User: The target is the copper(I)-binding protein from Mesocricetibacter intestinalis.
Target sequence: MYLYSLFGESGRAYRRHSPVMFLFKGALKKTWRFLTALFLTAFYALPLQAAMEVSGVSVFAVEAHQPTAIFMRLHNLGEEGVNLVMAESDLSTRLELHGSRQGHMHALNAIEIPAQASVELKRGGLHIMLFDVEKTLHKGESMPLTLYFDNGEVIKTAAQVIGD
Starting binder sequence: MTKESKEKLIESIERALFRVIKRYKRAAKEEGKGEDGEESLAAYLYDLLENGSEFPYELSPGESEAERLKRKIGYLFSKLRLLIEAQ

Folding the sequences together gives this model.
């Protein structure tokens, strides 16, 4: 009774042919499912690729210890909104995120980049304010810049020094 | 913001802060301040914690590199504090 429940009558007829083959087929099936699970796990574990793309990074040429502005394009490749929350450079003591509202500049705690969208930091709008630079920035040079996003991304880039 | 993303951001800003502290210690030593430089930094940060001091925007004429770096440390420390407290 119990053996009929598990293996059935026909199973005894085929045992002689390949009990090892059946176990081997089961092992292959189990191994293949393990590889499939490992592949799916690796697929999910793979990539939090960079969601943020930064391009066109520029800064106005400026004499040492004077303020200037940084502009850029921010593109969010991800499925969730991301905020730029801080900028830092070894060449300045203070960088602030700024907006312009009715011609009046004001500090911002964050610049939001919606999912799958681009935000442009440009003259007359959103920008990053540098309150000083350690040395004069000459047109054609580059200034190191690090951007911090609230999704945990940190992007190291350089701003191209451009004319006023 | 997820808890993991917040922890990553905090860690990233902390690394930047410690790097600037290392630069400050070097600058203070080169300026002849040595241990007085570290005590000065500690006093400054303690004052920021206790009083929520205003962070000056403008450079002082003749400000040394150690003084500039101390102001930068204060700025990064304040940003880090705001991030932690926003939770």
Every structure and outcome discussed here is a computer prediction; no assay has measured any of them.

The starting binder is the first template. In it, Lys8 packs against the target's Gly152, and Leu59 against the target's His65 and Asp132. Lys72 forms a salt bridge with target Glu88 and hydrogen-bonds to the backbone of target Ser89 and Ser92. Tyr75 packs on target Arg94 and hydrogen-bonds to the backbone of target Leu95. Claim: the K8I + L59E + K72A + Y75H mutant is predicted to bind better than the template. Agree or disagree?

Reply: Disagree; it is predicted to bind far worse, so the template stays. The model finds no docking it can trust, which leaves no new contacts to read. Losing Lys72's positive charge beside Glu88 probably hurts, but four swaps came together and none can be blamed alone.

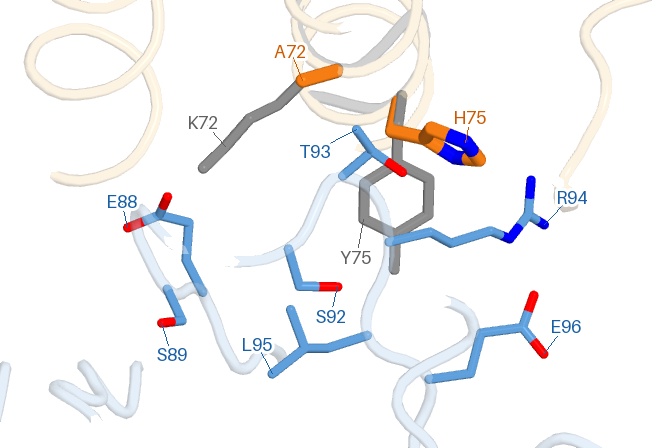
K72A and Y75H near target residues Glu88 to Glu96, laid onto the template's pose, with old side chains gray, new ones orange and the target's blue. Only one of the repeated predictions is pictured each time, with dashes for its possible hydrogen bonds; only those that persist from model to model count as bonds in the text.

User: Next is A16L + F55Y + K72S + Y75W. Binder Ala16 only grazes target Tyr148, while Phe55 packs on target Arg94 and its backbone hydrogen-bonds there. Lys72 and Tyr75 are as before. Is complex formation predicted to be favoured or disfavoured?

Reply: Disfavoured, and strongly, according to the prediction. The template stays. Again no reliable docking emerges, so the fate of each contact is unknown. Serine, like alanine, cannot replace Lys72's charge opposite Glu88, which may be part of the trouble.

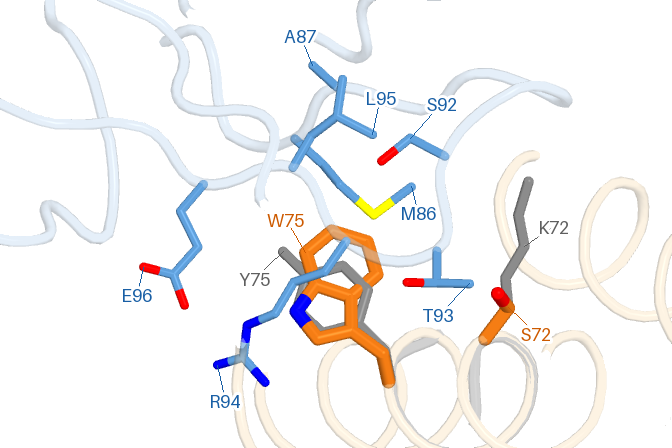
K72S and Y75W, laid onto the template's pose, near target residues Met86, Thr93, Arg94 and Leu95.

User: Now K8E + L9E. Lys8 packs on target Gly152, and Leu9, one residue along the same helix, packs on target Val85 and Tyr148. Can I order this mutant without worrying about losing binding?

Reply: No, binding is expected to drop sharply, and the template is unchanged. The model cannot place this binder with confidence either. A likely reason is that L9E puts a charge where a greasy side chain had been resting on valine and tyrosine, though K8E could contribute too.

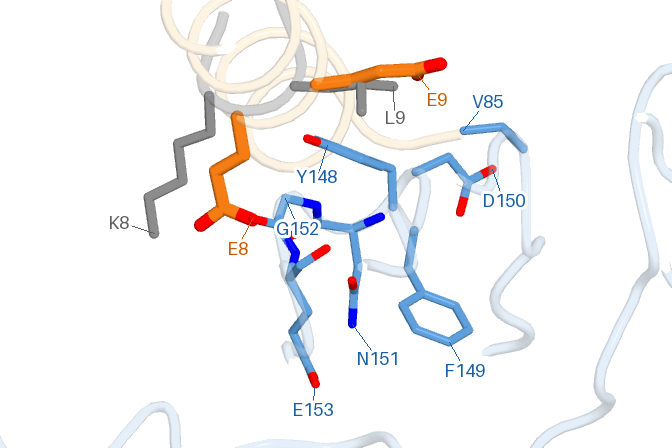
K8E and L9E, laid onto the template's pose, near target residues Val85, Tyr148, Asp150 and Gly152.

User: Would it be possible for you to tell me how predicted binding shifts, if at all, with A16L + F55Y? Ala16 barely reaches target Tyr148; Phe55 packs on target Arg94 and hydrogen-bonds to it through its backbone.

Reply: It shifts upward by a large margin in the prediction, so both swaps carry forward into a new template. Leu16 now packs on target Glu88, while Tyr55 just brushes Arg94. There are costs: binder Arg19 loses its salt bridge with Glu88, Tyr57 loses a hydrogen bond to target Glu96, and binder Glu65 sits near the like-charged target Glu134. Leucine's larger side chain may simply cover more of the target than alanine did. This pair was also in the failed A16L + F55Y + K72S + Y75W mutant, so the collapse there traces to K72S, Y75W or both.

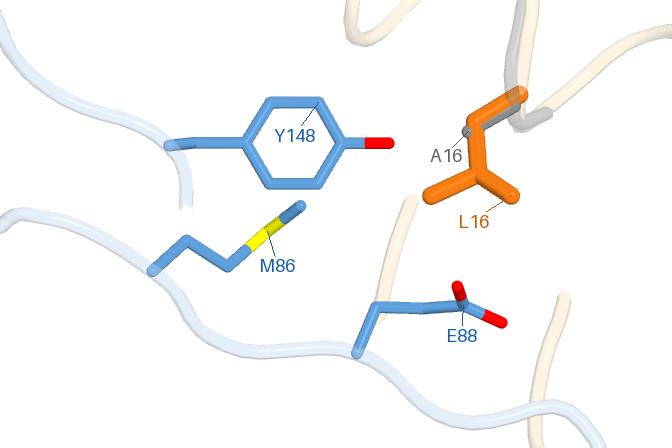
A16L near target residues Met86, Glu88 and Tyr148, with the old binder laid onto the new pose.

User: Take L16A + Y57F on the new template. Leu16 packs on target Glu88, and Tyr57 packs on target Arg94 and Phe131. Is this mutant predicted to be a weaker or stronger partner for the target?

Reply: Weaker, by the prediction, so the template keeps Leu16 and Tyr57. Phe57 holds the same two contacts, and binder Arg19 even regains its salt bridge with Glu88. Ala16, however, is back to grazing Tyr148. The smaller side chain at 16 is the likelier cause, though the two swaps are not separated.

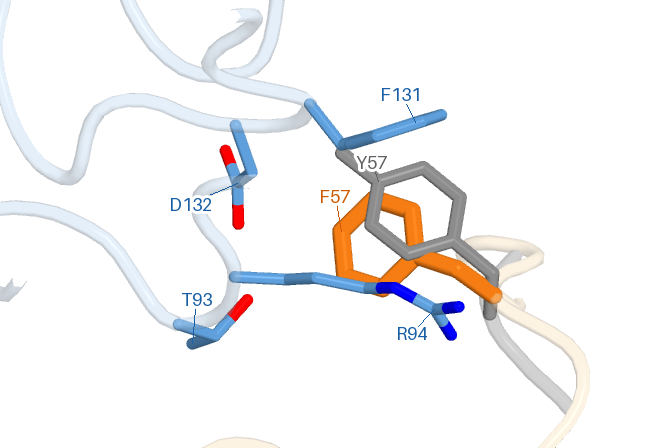
Y57F near target residues Thr93, Arg94, Phe131 and Asp132.

User: Claim: the L16A + Y57I + Y75L mutant is predicted to bind better than the template. Leu16 and Tyr57 have the contacts just described, and Tyr75 packs on target Arg94 and hydrogen-bonds to the backbone of target Leu95. Agree or disagree?

Reply: Disagree; the prediction is far worse, and the template stands. Ala16 again only skims Tyr148, Ile57 hardly meets Arg94, and Leu75 still packs on Arg94 but cannot make tyrosine's hydrogen bond. The binder also shifts: Arg19 and Arg23 gain contacts with target Glu88 and the backbone of Asp90, while Arg71 loses its salt bridge with target Asp132. Losing side-chain bulk at 16 and the aromatic ring at 57 may both matter.

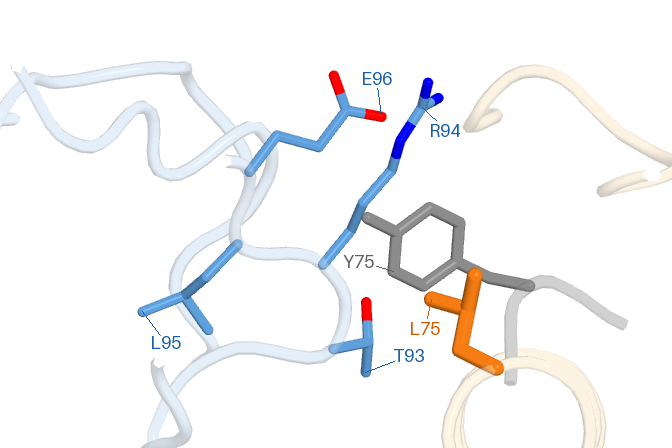
Y75L near target residues Thr93, Arg94, Leu95 and Glu96.

User: Consider F18M + R71V + L83V. Phe18 and Leu83 have no steady contact with the target. Arg71 packs on and hydrogen-bonds to target Thr93, and forms a salt bridge with target Asp132. Is complex formation predicted to be favoured or disfavoured?

Reply: Favoured, the prediction says, and all three swaps join the template. Val71 still packs on Thr93 but gives up the salt bridge and hydrogen bond. Met18 and Val83 touch nothing on the target. The binder shifts a little, bringing its Arg68 against target His65 and moving Glu65 away from target Glu134. Easing that like-charge contact might help, but the contacts do not clearly explain the gain.

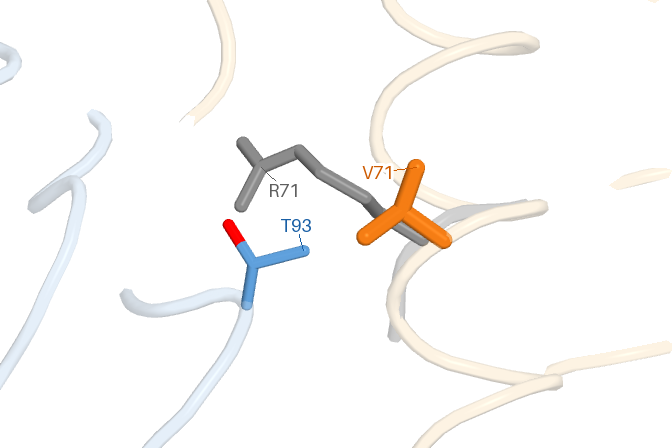
R71V near target Thr93, with the old binder laid onto the new pose.

User: Can I order K8Q + P61N + R68T without worrying about losing binding? Lys8 packs on target Gly152 and Pro61 on target His65. Arg68 packs on and hydrogen-bonds to His65, and pairs with target Asp132 in a salt bridge.

Reply: No, binding is predicted to fall a long way, so the template is kept. Asn61 does gain a hydrogen bond to His65, but Gln8 and Thr68 make only faint contacts, and binder Ser5 loses its hydrogen bond to the backbone of target Asn151. Threonine has no charge to offer Asp132, a plausible part of the loss.

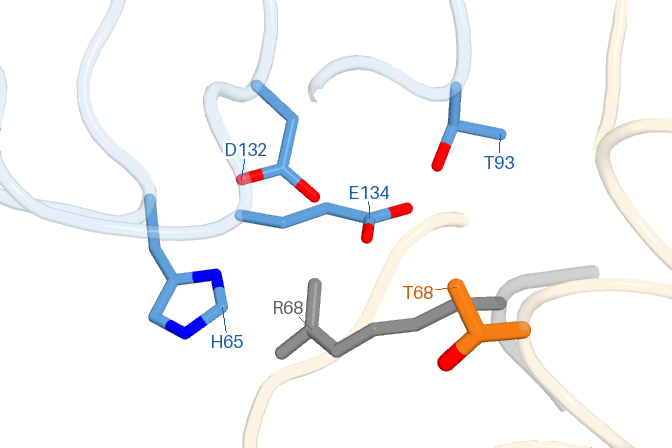
R68T near target residues His65, Thr93, Asp132 and Glu134.

User: Would it be possible for you to tell me how predicted binding shifts, if at all, with R68K + K70F? Arg68 has the His65 and Asp132 contacts just mentioned, and Lys70 has no steady target contact.

Reply: It shifts downward in the prediction, though not as drastically as in the mutant before, and the template stays. Lys68 packs on target Thr93 and trades Asp132 for a salt bridge with target Glu134. Phe70 touches nothing, and binder Val71 loses its packing on Thr93. Position 68 keeps its positive charge, so the contacts leave the cause open.

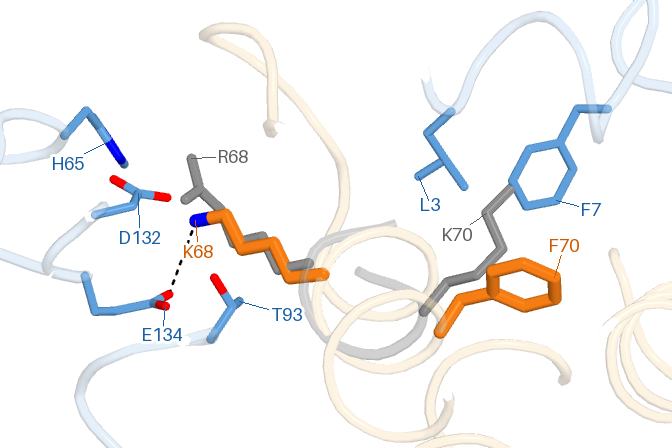
R68K and K70F near target residues His65, Thr93, Asp132 and Glu134.

User: What about K25R + E38Q + E39A + F77Y? None of the four original residues has a steady contact with the target. Is the mutant predicted to be a weaker or stronger partner?

Reply: Apparently neither; the prediction is about equal, and the template is retained. The binder shifts slightly, but none of the new side chains gains a steady target contact. That fits swaps lying outside the contact surface.

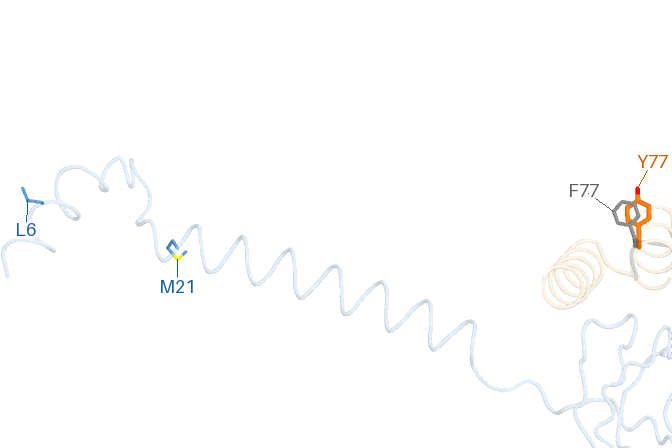
F77Y near target residues Leu6 and Met21.

User: Claim: the I13W + R68H + Y75N mutant is predicted to bind better than the template. Ile13 lightly touches target Met86 and Tyr148, Arg68 engages target His65 and Asp132, and Tyr75 engages target Arg94 and the backbone of Leu95. Agree or disagree?

Reply: Disagree; it is predicted to be far worse, and the template holds. No dependable docking is found, so new contacts cannot be described. Tryptophan's extra bulk at 13 may not fit, but either of the other swaps could be as harmful.

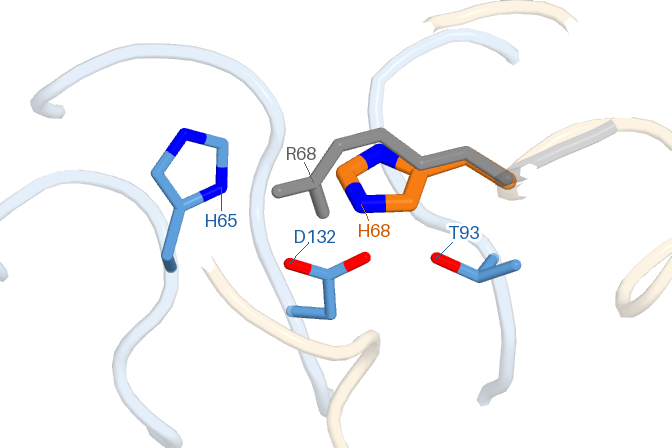
R68H, laid onto the template's pose, near target residues His65, Thr93 and Asp132.

User: Now E39T + K79I + L80D + I84A. Only Lys79 has steady target contacts: it packs on target Met86 and hydrogen-bonds to the backbone of target Val85. Is complex formation predicted to be favoured or disfavoured?

Reply: Disfavoured, heavily so in the prediction, and the template is unchanged. The binder docks in a different arrangement, with none of the four new residues in steady contact. Isoleucine's side chain cannot form the hydrogen bond lysine made, a likely contributor among four swaps.

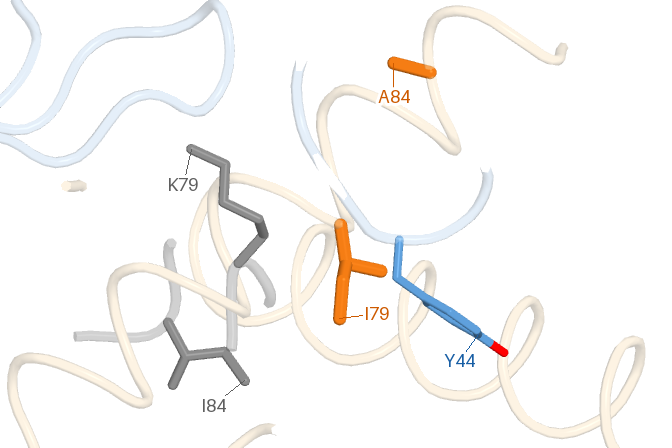
K79I and I84A near target Tyr44, with the old binder laid onto the new pose.

User: Can I order E11Q + K79I + L82R without worrying about losing binding? Glu11 has no steady target contact, Lys79 is as just described, and Leu82 barely touches target Asn109.

Reply: No, a large loss is predicted, and the template remains. The model settles on no trustworthy docking. K79I appears in a second failure here, which adds suspicion that lysine's polar, charged end matters, but L82R and E11Q are not cleared.

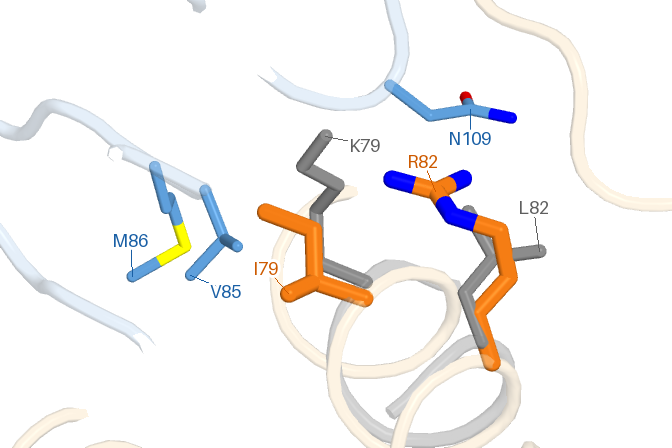
K79I and L82R, laid onto the template's pose, near target residues Val85, Met86 and Asn109.

User: Would it be possible for you to tell me how predicted binding shifts, if at all, with S5G + I21V + Y75L + L76I? Ser5 packs on target Asn151 and hydrogen-bonds to its backbone, and Ile21 touches nothing steadily. Tyr75 has its Arg94 and Leu95 contacts, and Leu76 packs on target Met86.

Reply: It shifts upward in the prediction, and all four swaps enter the template. Gly5 now only skims target Asp150, Asn151 and Gly152, and Ile76 lets go of Met86. Leu75 still packs on Arg94, and binder Lys79 adds a hydrogen bond to the backbone of target Asn109. That new bond may help, but more contacts are lost than gained, so the improvement is largely unexplained.

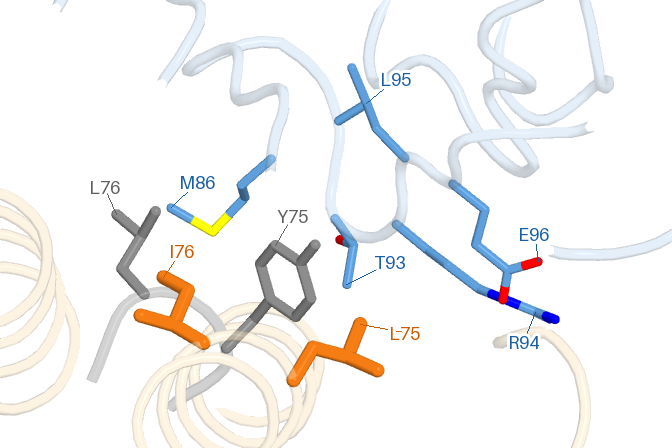
Y75L and L76I near target residues Met86, Thr93, Arg94 and Leu95.

User: Take E11W + L49W + R68Y. Glu11 has no steady target contact, Leu49 packs on target Leu6, and Arg68 now barely touches target Thr93 and Asp132. Is the mutant predicted to be a weaker or stronger partner?

Reply: Weaker, and by a wide margin in the prediction; the template stays. Its docking cannot be pinned down. Two bulky tryptophans may be hard to accommodate, yet the prediction does not show which swap does the damage.

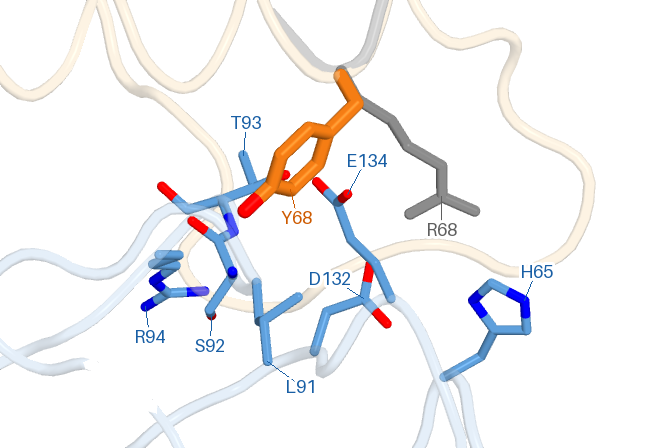
R68Y, laid onto the template's pose, near target residues His65, Thr93, Arg94 and Asp132.

User: Claim: the K25R + P56D + L82Q mutant is predicted to bind better than the template. Lys25 and Pro56 have no steady target contact, and Leu82 grazes target Asn109. Agree or disagree?

Reply: Disagree; it is predicted to be about equal, so the template is not replaced. Gln82 packs on and hydrogen-bonds to Asn109, a sensible match of polar side chains, but this brings no visible overall gain. Arg25 and Asp56 remain without steady contacts.

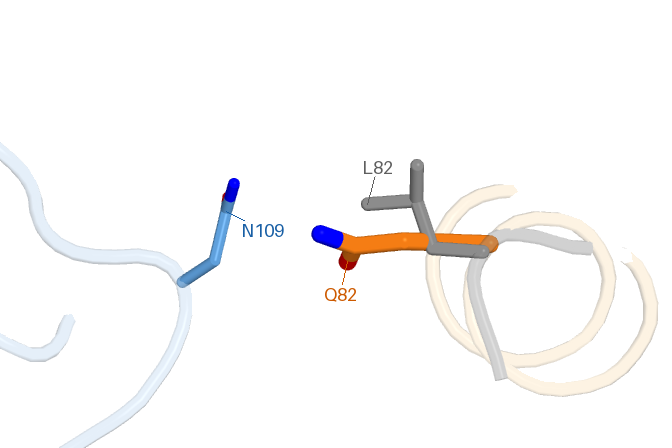
L82Q near target Asn109.

User: Next, K8R + K22N + R68Y + K72E. Lys8 packs on target Gly152, Lys22 touches nothing steadily, and Arg68 barely meets target Thr93 and Asp132. Lys72 still holds target Glu88 and the backbone of Ser89 and Ser92. Is complex formation predicted to be favoured or disfavoured?

Reply: Disfavoured, by a large predicted margin, and the template stands. Arg8 packs on target Leu48 and Gly152, and Tyr68 on target Arg94, but Glu72 makes only faint contacts. Binder Arg19 and Arg23 both lose their salt bridges with target Asp90. Reversing the charge at 72 near Glu88 is a likely cause of trouble.

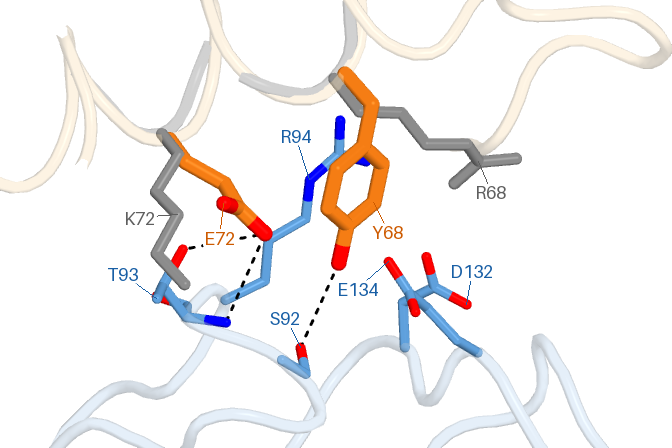
K72E and R68Y near target residues Ser92, Thr93, Arg94 and Asp132, with the old binder laid onto the new pose.

User: Can I order Y46A + Y55P + E58P + R68K without worrying about losing binding? Tyr46, Tyr55 and Glu58 have no steady target contact, and Arg68 has only its faint ones.

Reply: Yes, binding is expected to hold about steady, but with no gain the template is kept. Lys68 forms a salt bridge with target Glu134, and binder Leu45 packs on target Leu6. Against that, binder Arg19 loses its salt bridge with target Asp90, and binder Glu65 again nears Glu134. Gains and losses may roughly cancel.

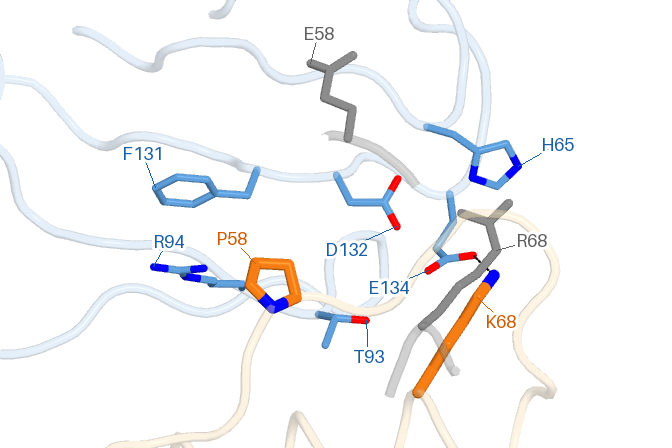
R68K and E58P near target residues His65, Arg94, Asp132 and Glu134.

User: Which design comes out best overall?

Reply: The template formed by S5G + I21V + Y75L + L76I, which also carries A16L + F55Y and F18M + R71V + L83V. It is predicted to bind far better than the starting binder.
Best design sequence: MTKEGKEKLIESIERLLMRVVKRYKRAAKEEGKGEDGEESLAAYLYDLLENGSEYPYELSPGESEAERLKVKIGLIFSKLRLVIEAQ

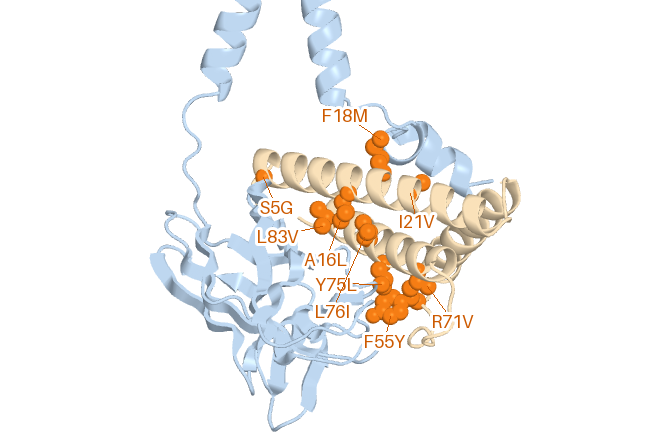
The whole complex of the best design, with the target pale blue, the binder pale orange and the side chains that differ from the start as orange spheres.

User: So what does this target want from a binder?

Reply: The predictions favor positive charge facing the target's acidic residues. Lys72 is the clearest case: alanine, serine and glutamate there all appear in mutants that fail badly, always in company. Arg19 and Arg23 face target Glu88 and Asp90 but are never swapped, so their value is inferred from contacts alone. At 68, lysine is worse once and neutral once, while threonine, histidine and tyrosine appear only in large losses. Charge is not needed everywhere, since Val71 sits in the best design in place of arginine.

Between the charges, the predictions favor greasy side chains: Leu9 against target Val85 and Tyr148, and Leu16 against Glu88 and Tyr148. Both mutants that return 16 to alanine do worse, though each carries other swaps. Leu49 on target Leu6 is worth keeping, with only a failed tryptophan mixture as evidence. Position 75 depends on context: leucine appears in one heavy loss and in the best design, while histidine, tryptophan and asparagine appear only in failures.

Lys79 is best kept for its hydrogen bonds to the target's backbone, as both isoleucine mixtures fail. Lys8 is also safest unchanged: all four replacements, even arginine, sit in failing mixtures, though none is tested alone. Avoid acidic side chains near Glu88 and Asp132, and a charge in place of Leu9. Swaps such as K25R and L82Q look tolerated but bring no predicted gain.